The target was the universal stress protein UspA3 from Methanobrevibacter.

Target sequence: MYKKILLPTDGSEFAEQEICKVKNVLDPEGEVVIVSVAMKIRPAQFQSKENVAEINKSLISESEAYAEHMKVQLEKMGVNSKIRVVCGRPAEKIEQVASEEGVDLIIISSSGKTGLHKFIIGSVAEKVLSIAKRDVLLVHE

Starting nanobody binder, numbered sequentially along the chain: DVQLQESGGGLVQAGGSLRLSCAASGSTISDYSTGWWRQAPGKEREFVARISRHGLAFLADSVKGRFTISIDSAENTLALQMNRLKPEDTAVYYCFAIRDNVYWGQGTQVTVSS

Structure prediction before any mutation:
Amino acid sequence: MYKKILLPTDGSEFAEQEICKVKNVLDPEGEVVIVSVAMKIRPAQFQSKENVAEINKSLISESEAYAEHMKVQLEKMGVNSKIRVVCGRPAEKIEQVASEEGVDLIIISSSGKTGLHKFIIGSVAEKVLSIAKRDVLLVHE
Amino acid sequence: DVQLQESGGGLVQAGGSLRLSCAASGSTISDYSTGWWRQAPGKEREFVARISRHGLAFLADSVKGRFTISIDSAENTLALQMNRLKPEDTAVYYCFAIRDNVYWGQGTQVTVSS
Repeated sequence: MYKKILLPTDGSEFAEQEICKVKNVLDPEGEVVIVSVAMKIRPAQFQSKENVAEINKSLISESEAYAEHMKVQLEKMGVNSKIRVVCGRPAEKIEQVASEEGVDLIIISSSGKTGLHKFIIGSVAEKVLSIAKRDVLLVHE
Repeated sequence: DVQLQESGGGLVQAGGSLRLSCAASGSTISDYSTGWWRQAPGKEREFVARISRHGLAFLADSVKGRFTISIDSAENTLALQMNRLKPEDTAVYYCFAIRDNVYWGQGTQVTVSS
């Protein structure tokens, strides 16, 4: 059983059975840390800093909405949780938050893929698997 | 990665409508968060609209109720339907796409005459 589980979200829905799998490995007194990573963009040759800041604000607002939605889903299943919204590259920030929070498991979902593609690990998941310093669980629906 | 090309700009009278298109090549547009921004002559640029990879739309207050943003996956295009146009909507409209970086189009002129 894991005491603190990191659950990254990018706006894809977790199926109820995937949330059940999270609950099944979580200690009864454990907690889920929901992390949503807003990818900050940087100015390019054709972009002002003000333009980039406005787009980044929109991306942060989106990440906040995704995290709140996941928190509501977890609360309906009786899972204790808290939210972290961070800016940066997804895989690196996922590992960073895992370290800061003292997480002992990272759970990654493959939901949203169909056909043969559901067996292909996405680039963020692949990078997390390569850099993580704790257990990683890949769940399928 | 993705290249973006806007079209559909032009001259229209106040109260009229225009539909802007942004054609994507080199990648599938639905893998990106995509949107529009605009810049009027002599003014700072203004966010117009963005649509997430999951279809969640974000519109500026100045265009809510008048503009609609959408993706046509079959045509690999982003669209901006602009209704009830006002002279203050006159600007160059740029599409953008976000995934690992930000990709920008070259812009299309929209002119709304009074």

All structures and binding changes described here were predicted by computation, not observed in experiments.

## Variant 1: S52R, V102N

The S52R/V102N variant's predicted affinity for the target decreased relative to the starting design, which served as the template. In the template, binder Ser52 in CDR2 lay against target Glu62 and hydrogen-bonded to Tyr66, while binder Val102 in CDR3 contacted target Ile41. The variant could not be placed reliably on the target, so its contacts were unknown. Arginine may have crowded the site that serine occupied, or asparagine may have suited Ile41 poorly. Neither edit was kept.

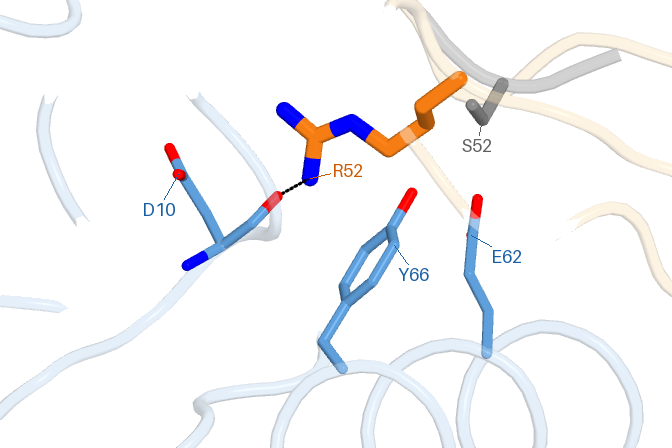
S52R is shown near target Asp10, Glu62 and Tyr66, with the old side chain in gray, the new one in orange and target residues in blue. Throughout, dashed lines are the polar contacts of just the one model drawn; the discussion ignores those that don't recur across predictions.

## Variant 2: R50Y, F58W, R99K

For target binding, the combination of R50Y, F58W and R99K was predicted to be detrimental. Binder Arg50 in CDR2 had formed a salt bridge with target Glu62, hydrogen-bonded to Ser58 and rested against Leu59. Binder Phe58, also in CDR2, had contacted the same glutamate, whereas Arg99 in CDR3 only grazed target Met39. No dependable complex emerged, plausibly because tyrosine could not replace the charge of Arg50. The template was unchanged.

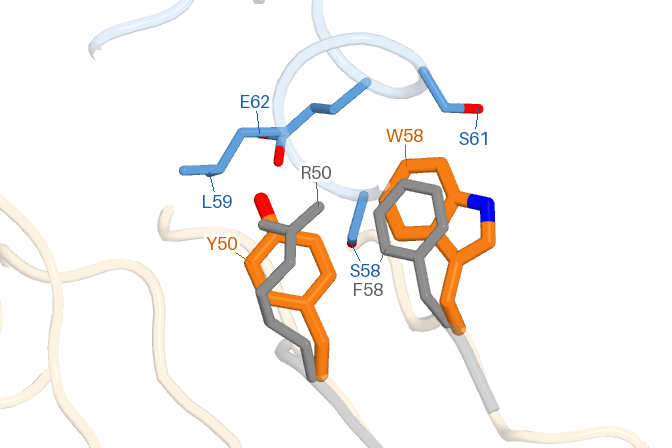
R50Y and F58W are overlaid on the template's pose beside target Ser58, Leu59, Ser61 and Glu62.

## Variant 3: F58L, I98L, R99K

According to the model, F58L, I98L and R99K left the binder holding the target less tightly. In the template, binder Phe58 met target Glu62, and binder Ile98 in CDR3 met target Ile41. Both leucines preserved hydrophobic character but altered shape, which may have loosened the fit. The variant's binding geometry was too uncertain to confirm this, and it was set aside.

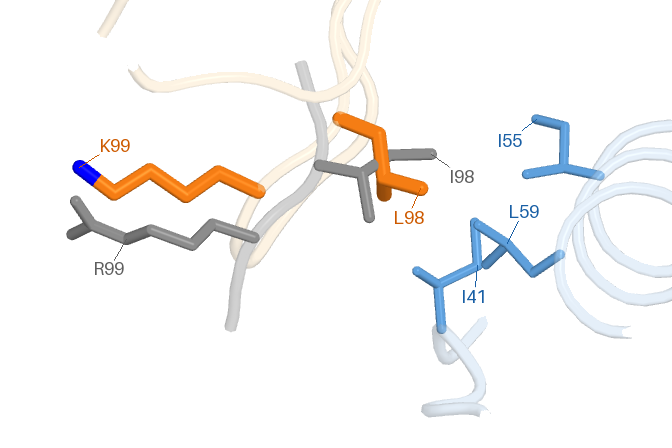
I98L and R99K are shown with target Ile41, Ile55 and Leu59.

## Variant 4: S52T, F96V, R99E

The S52T/F96V/R99E variant's computed affinity decreased, and the template was retained. No reliable structure showed the new contacts. Threonine added a methyl group where binder Ser52 had met target Glu62 and Tyr66, and valine shortened the CDR3 side chain that had reached target Ile55. Either could have disturbed packing, although the charge reversal at binder position 99 could not be excluded.

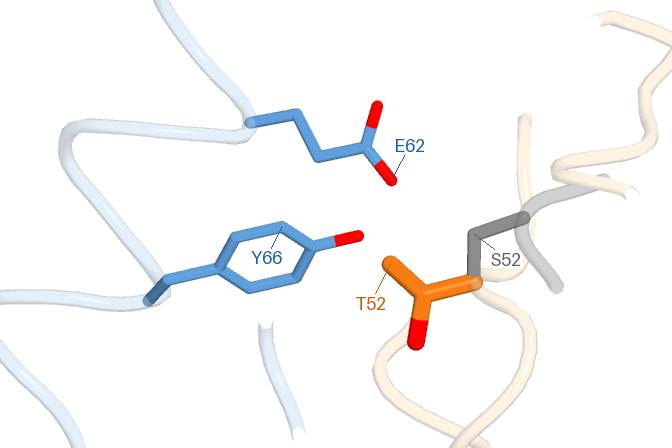
S52T is shown with target Glu62 and Tyr66.

## Variant 5: R50M, R53Y, I98M

In terms of predicted binding, R50M, R53Y and I98M were together detrimental and were not kept. The binder's CDR2 residues Arg50 and Arg53 had formed salt bridges with target Glu62 and Asp10, respectively, and binder Ile98 had contacted target Ile41. Removing the positive charges may have weakened attraction to this acidic patch, but the model gave no trustworthy placement.

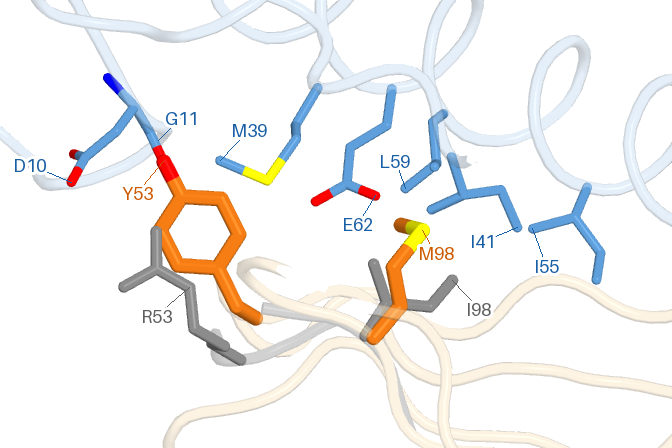
R53Y and I98M are overlaid on the template's pose near target Asp10, Met39, Ile41 and Leu59.

## Variant 6: T28S, R53I, I98F

T28S, R53I and I98F were predicted to leave the binder holding the target far more tightly, and this variant became the template. Binder Phe98 kept the contact that isoleucine had made with target Ile41 and also reached Leu59, spanning hydrophobic residues from a loop and a helix. Binder Ile53 gave up the salt bridge to target Asp10 and only brushed Gly115. Position 28 in CDR1 made no consistent contact before or after.

The binder also shifted. Its Trp37, Leu56 and Phe58 gained contacts with target Ile55, Tyr66 and Ser61, respectively, while its Val102 left target Ile41. The larger aromatic surface at position 98 was a likely source of the gain, although the edits were not tested separately.

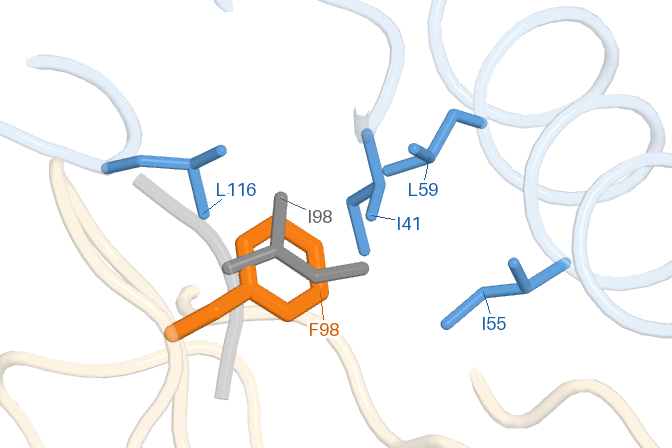
I98F is shown with target Ile41, Ile55, Leu59 and Leu116.

## Variant 7: S30G, D31G, R99F

The S30G/D31G/R99F variant's predicted affinity was essentially maintained. Ser30 and Asp31 in CDR1 had made no stable contacts, and of the glycines only Gly31 lightly touched target Leu116. Binder Phe99 exchanged arginine's contact with target Leu116 for His117 and Ile120, and binder His54 gained target Lys113. These contacts apparently offered no net advantage, and the template stood.

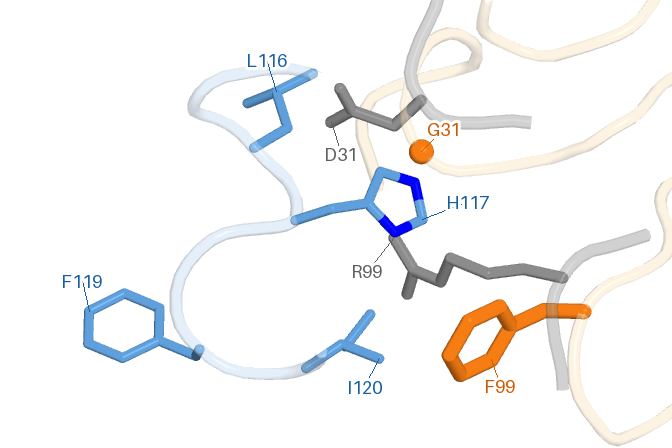
R99F and D31G are shown with target Leu116, His117, Phe119 and Ile120.

## Variant 8: R50P, F96Y, R99S

As far as modelled binding went, R50P, F96Y and R99S were strongly detrimental as a set and were discarded. Proline could reproduce neither Arg50's salt bridge to target Glu62 nor its hydrogen bonds to target Ser58, and may have distorted the binder's backbone. Binder Tyr96 added a hydroxyl where phenylalanine had met nonpolar target Ile55, while R99S shortened the side chain that had reached target Leu116. The resulting contacts could not be assigned.

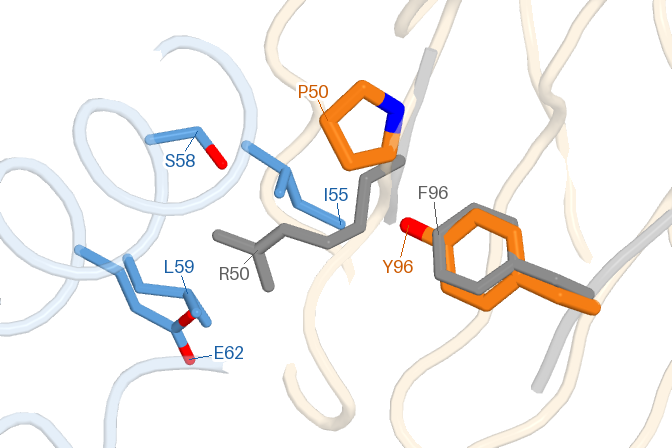
R50P and F96Y are overlaid on the template's pose beside target Ile55, Ser58, Leu59 and Glu62.

## Variant 9: S33T, F58I

S33T and F58I were expected to leave the binder much less tightly bound, and neither was carried forward. Binder Phe58 had lain along the target helix at Ser58, Ser61 and Glu62, whereas Ser33 in CDR1 had no persistent contact. The variant's orientation was uncertain. Branched isoleucine may have fitted the helix less well than a flat ring, or threonine may have perturbed the binder internally.

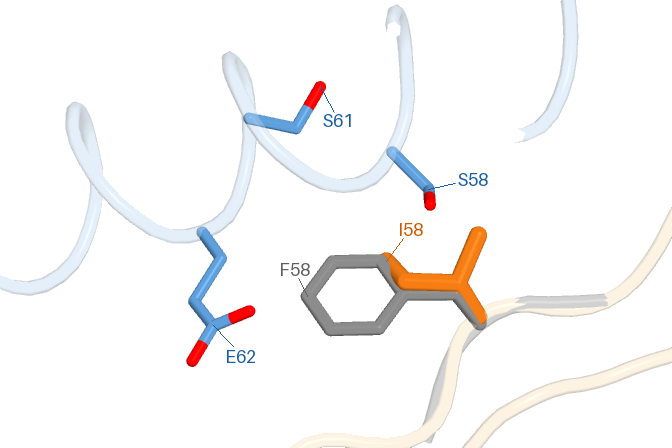
F58I is overlaid on the template's pose beside target Ser58, Ser61 and Glu62.

## Variant 10: F58Q, V102Q

The F58Q/V102Q variant's predicted affinity increased, and it became the template. Binder Gln58 replaced the ring's packing with a hydrogen bond to target Ser58. Binder Val102 had lacked a stable contact, but Gln102 lay against target Ile41 and hydrogen-bonded to Gln47 and the backbone of Arg42. Glutamine's reach and its ability to donate and accept hydrogen bonds plausibly suited both sites, though their shares of the gain were unresolved.

The binder moved again. Its framework Glu44 met target Gln47, and its Arg45 engaged target Phe46 through packing and a hydrogen bond between backbones. In exchange, binder Phe47 lost target Glu54, and binder Arg50 lost contact with target Ile55 and its hydrogen bond to the Ser58 backbone.

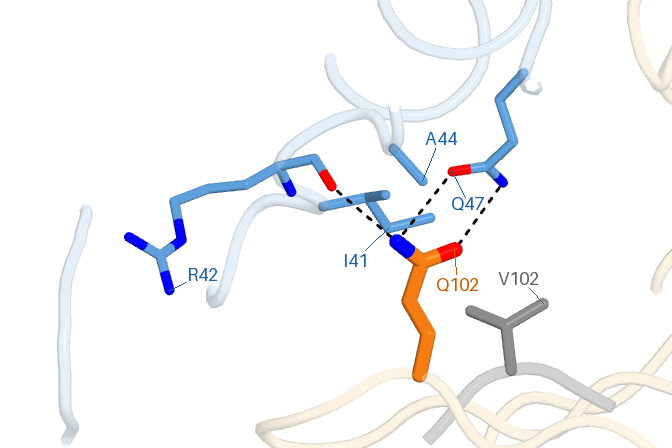
V102Q is shown with target Ile41, Arg42, Ala44 and Gln47.

## Variant 11: R50Y, F98M

For target binding, R50Y with F98M was computed to be highly detrimental, so the template was retained. Binder Arg50 had still paired with target Glu62, and binder Phe98 had nestled among target Met39, Lys40, Ile41 and Leu59. No well-defined complex was obtained. Loss of the charge, replacement of a rigid ring by a flexible chain, or both could have been responsible.

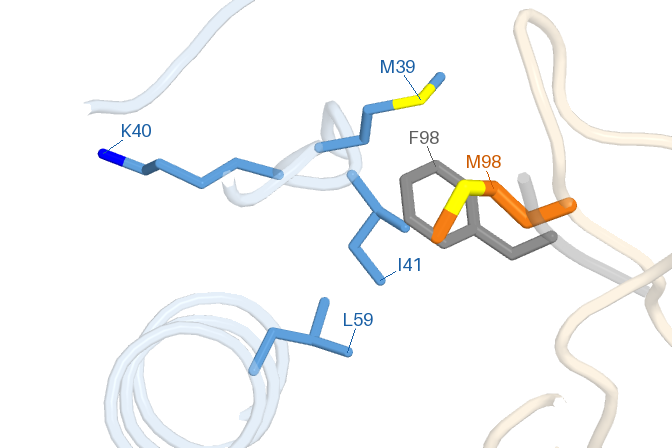
F98M is shown with target Met39, Lys40, Ile41 and Leu59.

## Variant 12: D31G, R99F

In the model, D31G and R99F left the binder bound about as tightly as before. Binder position 31 went from no stable contact to a glancing one with target Ile120. Binder Phe99 settled against target Met39 and Ile120, where arginine had only skimmed Met39. The added packing did not explain the unchanged result, and the edits were not adopted.

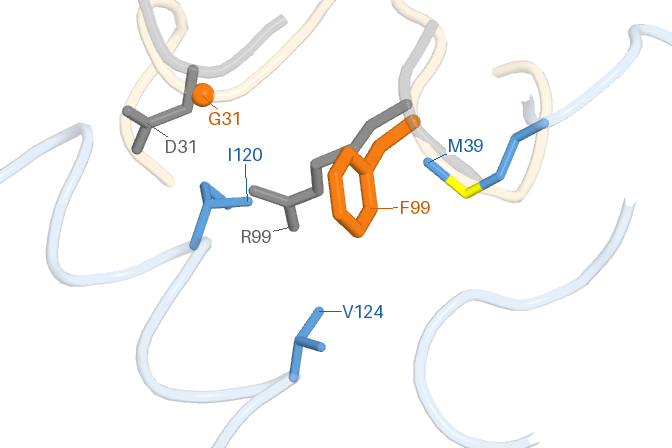
R99F and D31G are shown with target Met39, Ile120 and Val124.

## Variant 13: S28T, H54F, F98I

The S28T/H54F/F98I variant's predicted affinity fell sharply, and it was dropped. Binder His54 in CDR2 had hydrogen-bonded to the backbone of target Asp10 and contacted Gly11 and Tyr66. A phenylalanine side chain could not form that bond, and F98I removed the ring spanning target Ile41 and Leu59. Both seemed likelier causes than the edit at noncontacting binder position 28, although the variant could not be positioned with confidence.

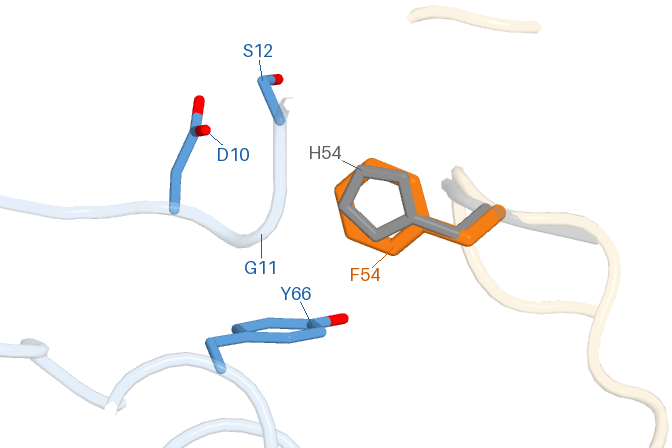
H54F is overlaid on the template's pose beside target Asp10, Gly11, Ser12 and Tyr66.

## Variant 14: F98V, R99Q

In terms of predicted binding, F98V with R99Q was strongly detrimental and was not kept. Binder Val98 lost target Ile41 and Leu59 and scarcely reached Met39 and Lys40. Binder Trp37 also lost target Ile55, and binder Gln102 no longer hydrogen-bonded to target Gln47.

Binder Gln99 made firmer contact with target Met39 and hydrogen-bonded to Ser123, while binder Arg45, Arg50 and Ile53 gained target Gln47, Leu59 and Asp10, respectively. These additions apparently could not offset the hydrophobic packing lost with the ring.

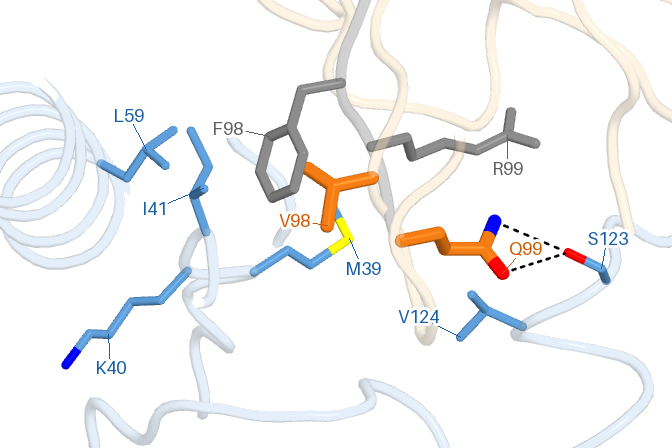
F98V and R99Q are shown with target Met39, Lys40, Ile41, Leu59 and Ser123.

## Variant 15: A57T, R99F

The A57T/R99F variant's computed affinity was roughly maintained, leaving the template in place. Position 57 in CDR2 had no lasting contact in either form, while binder Phe99 strengthened a marginal contact with target Met39. Binder His54 and Leu56 gained target Ser12 and Glu62, respectively, and binder Asp100 formed a salt bridge with target Arg89. Why these contacts brought no gain was unclear.

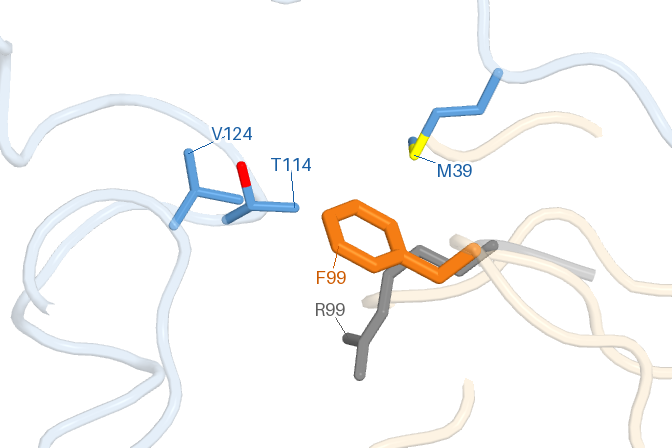
R99F is shown with target Met39, Thr114 and Val124.

## Variant 16: F98L, Q102I

As far as modelled binding went, F98L with Q102I was severely detrimental and was rejected. Leucine offered less surface than phenylalanine to target Met39, Lys40, Ile41 and Leu59, and isoleucine lacked glutamine's amide for hydrogen bonding to target Arg42 and Gln47. Either could have mattered, but no credible bound arrangement was available to check.

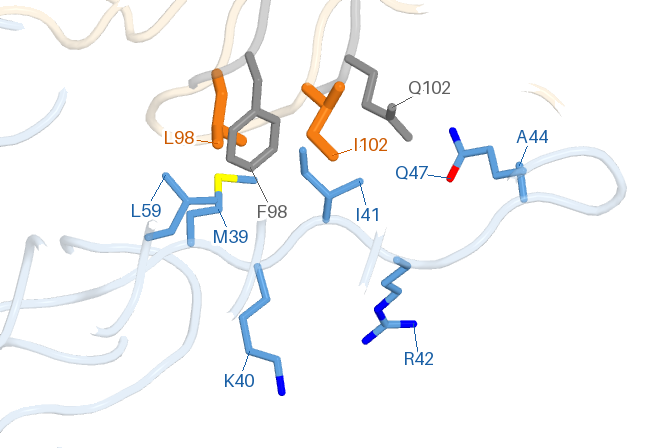
F98L and Q102I are shown with target Met39, Ile41, Arg42, Gln47 and Leu59.

## Variant 17: R50W, S52G, F96L

R50W, S52G and F96L were predicted to leave the binder far less tightly bound, and the template stood. Tryptophan put neutral bulk where binder Arg50 had paired with target Glu62, a residue that binder Ser52 had only grazed. Leucine replaced the binder ring at position 96, which in this template contacted target Ile41. With the new geometry unresolved, the lost salt bridge was one plausible cause among several.

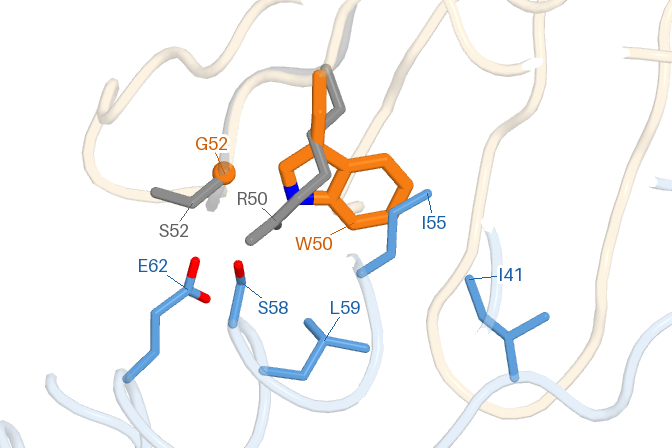
R50W and S52G are overlaid on the template's pose near target Ile55, Ser58, Leu59 and Glu62.

## Variant 18: R50G, I53L

The R50G/I53L variant's predicted affinity decreased greatly, and the edits were not kept. Neither new residue contacted the target consistently, so the salt bridge to target Glu62 and a faint contact with Asp10 disappeared. Binder Gln102 also lost target Ile41. Binder Ser52 gained a hydrogen bond to target Glu62 and binder His54 settled against target Asp10, but these evidently did not compensate, suggesting that the charge pair mattered.

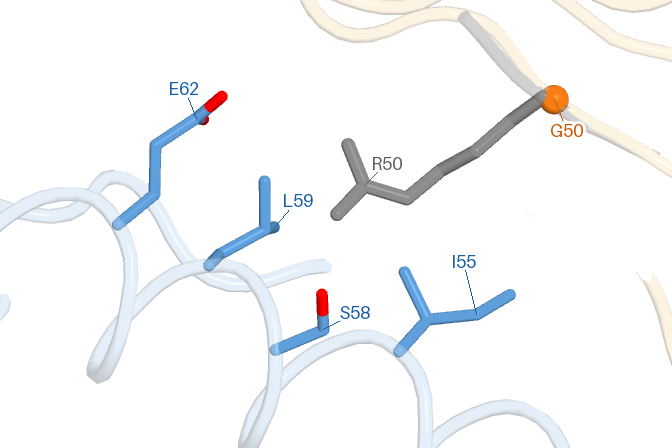
R50G is shown with target Ile55, Ser58, Leu59 and Glu62.

## Final design and target preferences

Variant 10 was the best design overall, with far stronger predicted binding than the start and a confidently modelled interface. It carried T28S, R53I, F58Q, I98F and V102Q.

Final sequence: DVQLQESGGGLVQAGGSLRLSCAASGSSISDYSTGWWRQAPGKEREFVARISIHGLAQLADSVKGRFTISIDSAENTLALQMNRLKPEDTAVYYCFAFRDNQYWGQGTQVTVSS

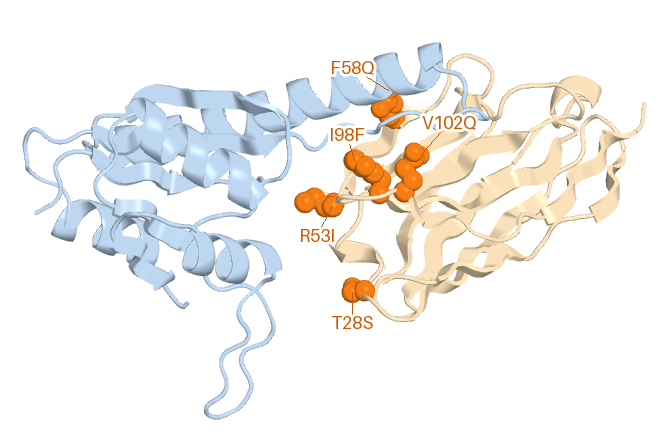
The whole final complex is shown with the target in pale blue, the binder in pale orange and the side chains that differ from the start as orange spheres.

The predictions favored a binder that covered the target's hydrophobic loop and helix residues and made polar contacts around them. In CDR3, this meant phenylalanine at position 98 against target Met39, Lys40, Ile41 and Leu59, phenylalanine at 96 against Ile41, and glutamine at 102 for hydrogen bonds to target Arg42 and Gln47. In CDR2, it meant arginine at 50 opposite target Glu62, histidine at 54 for the target Asp10 backbone, and glutamine at 58 for target Ser58. The binder's framework residues Trp37, Glu44, Arg45, Phe47 and Trp104 covered the target between Phe46 and Ile55 but were never varied.

Because edits always came in groups, preferences at single positions remained inferences. Phenylalanine at binder position 99 added contacts without evident benefit, and the salt bridge from position 53 appeared dispensable alongside Phe98. The predictions argued most consistently against replacing Arg50 or putting an aliphatic side chain in place of Phe98, and more tentatively against shrinking Phe96 or exchanging His54 or Gln102 for nonpolar residues.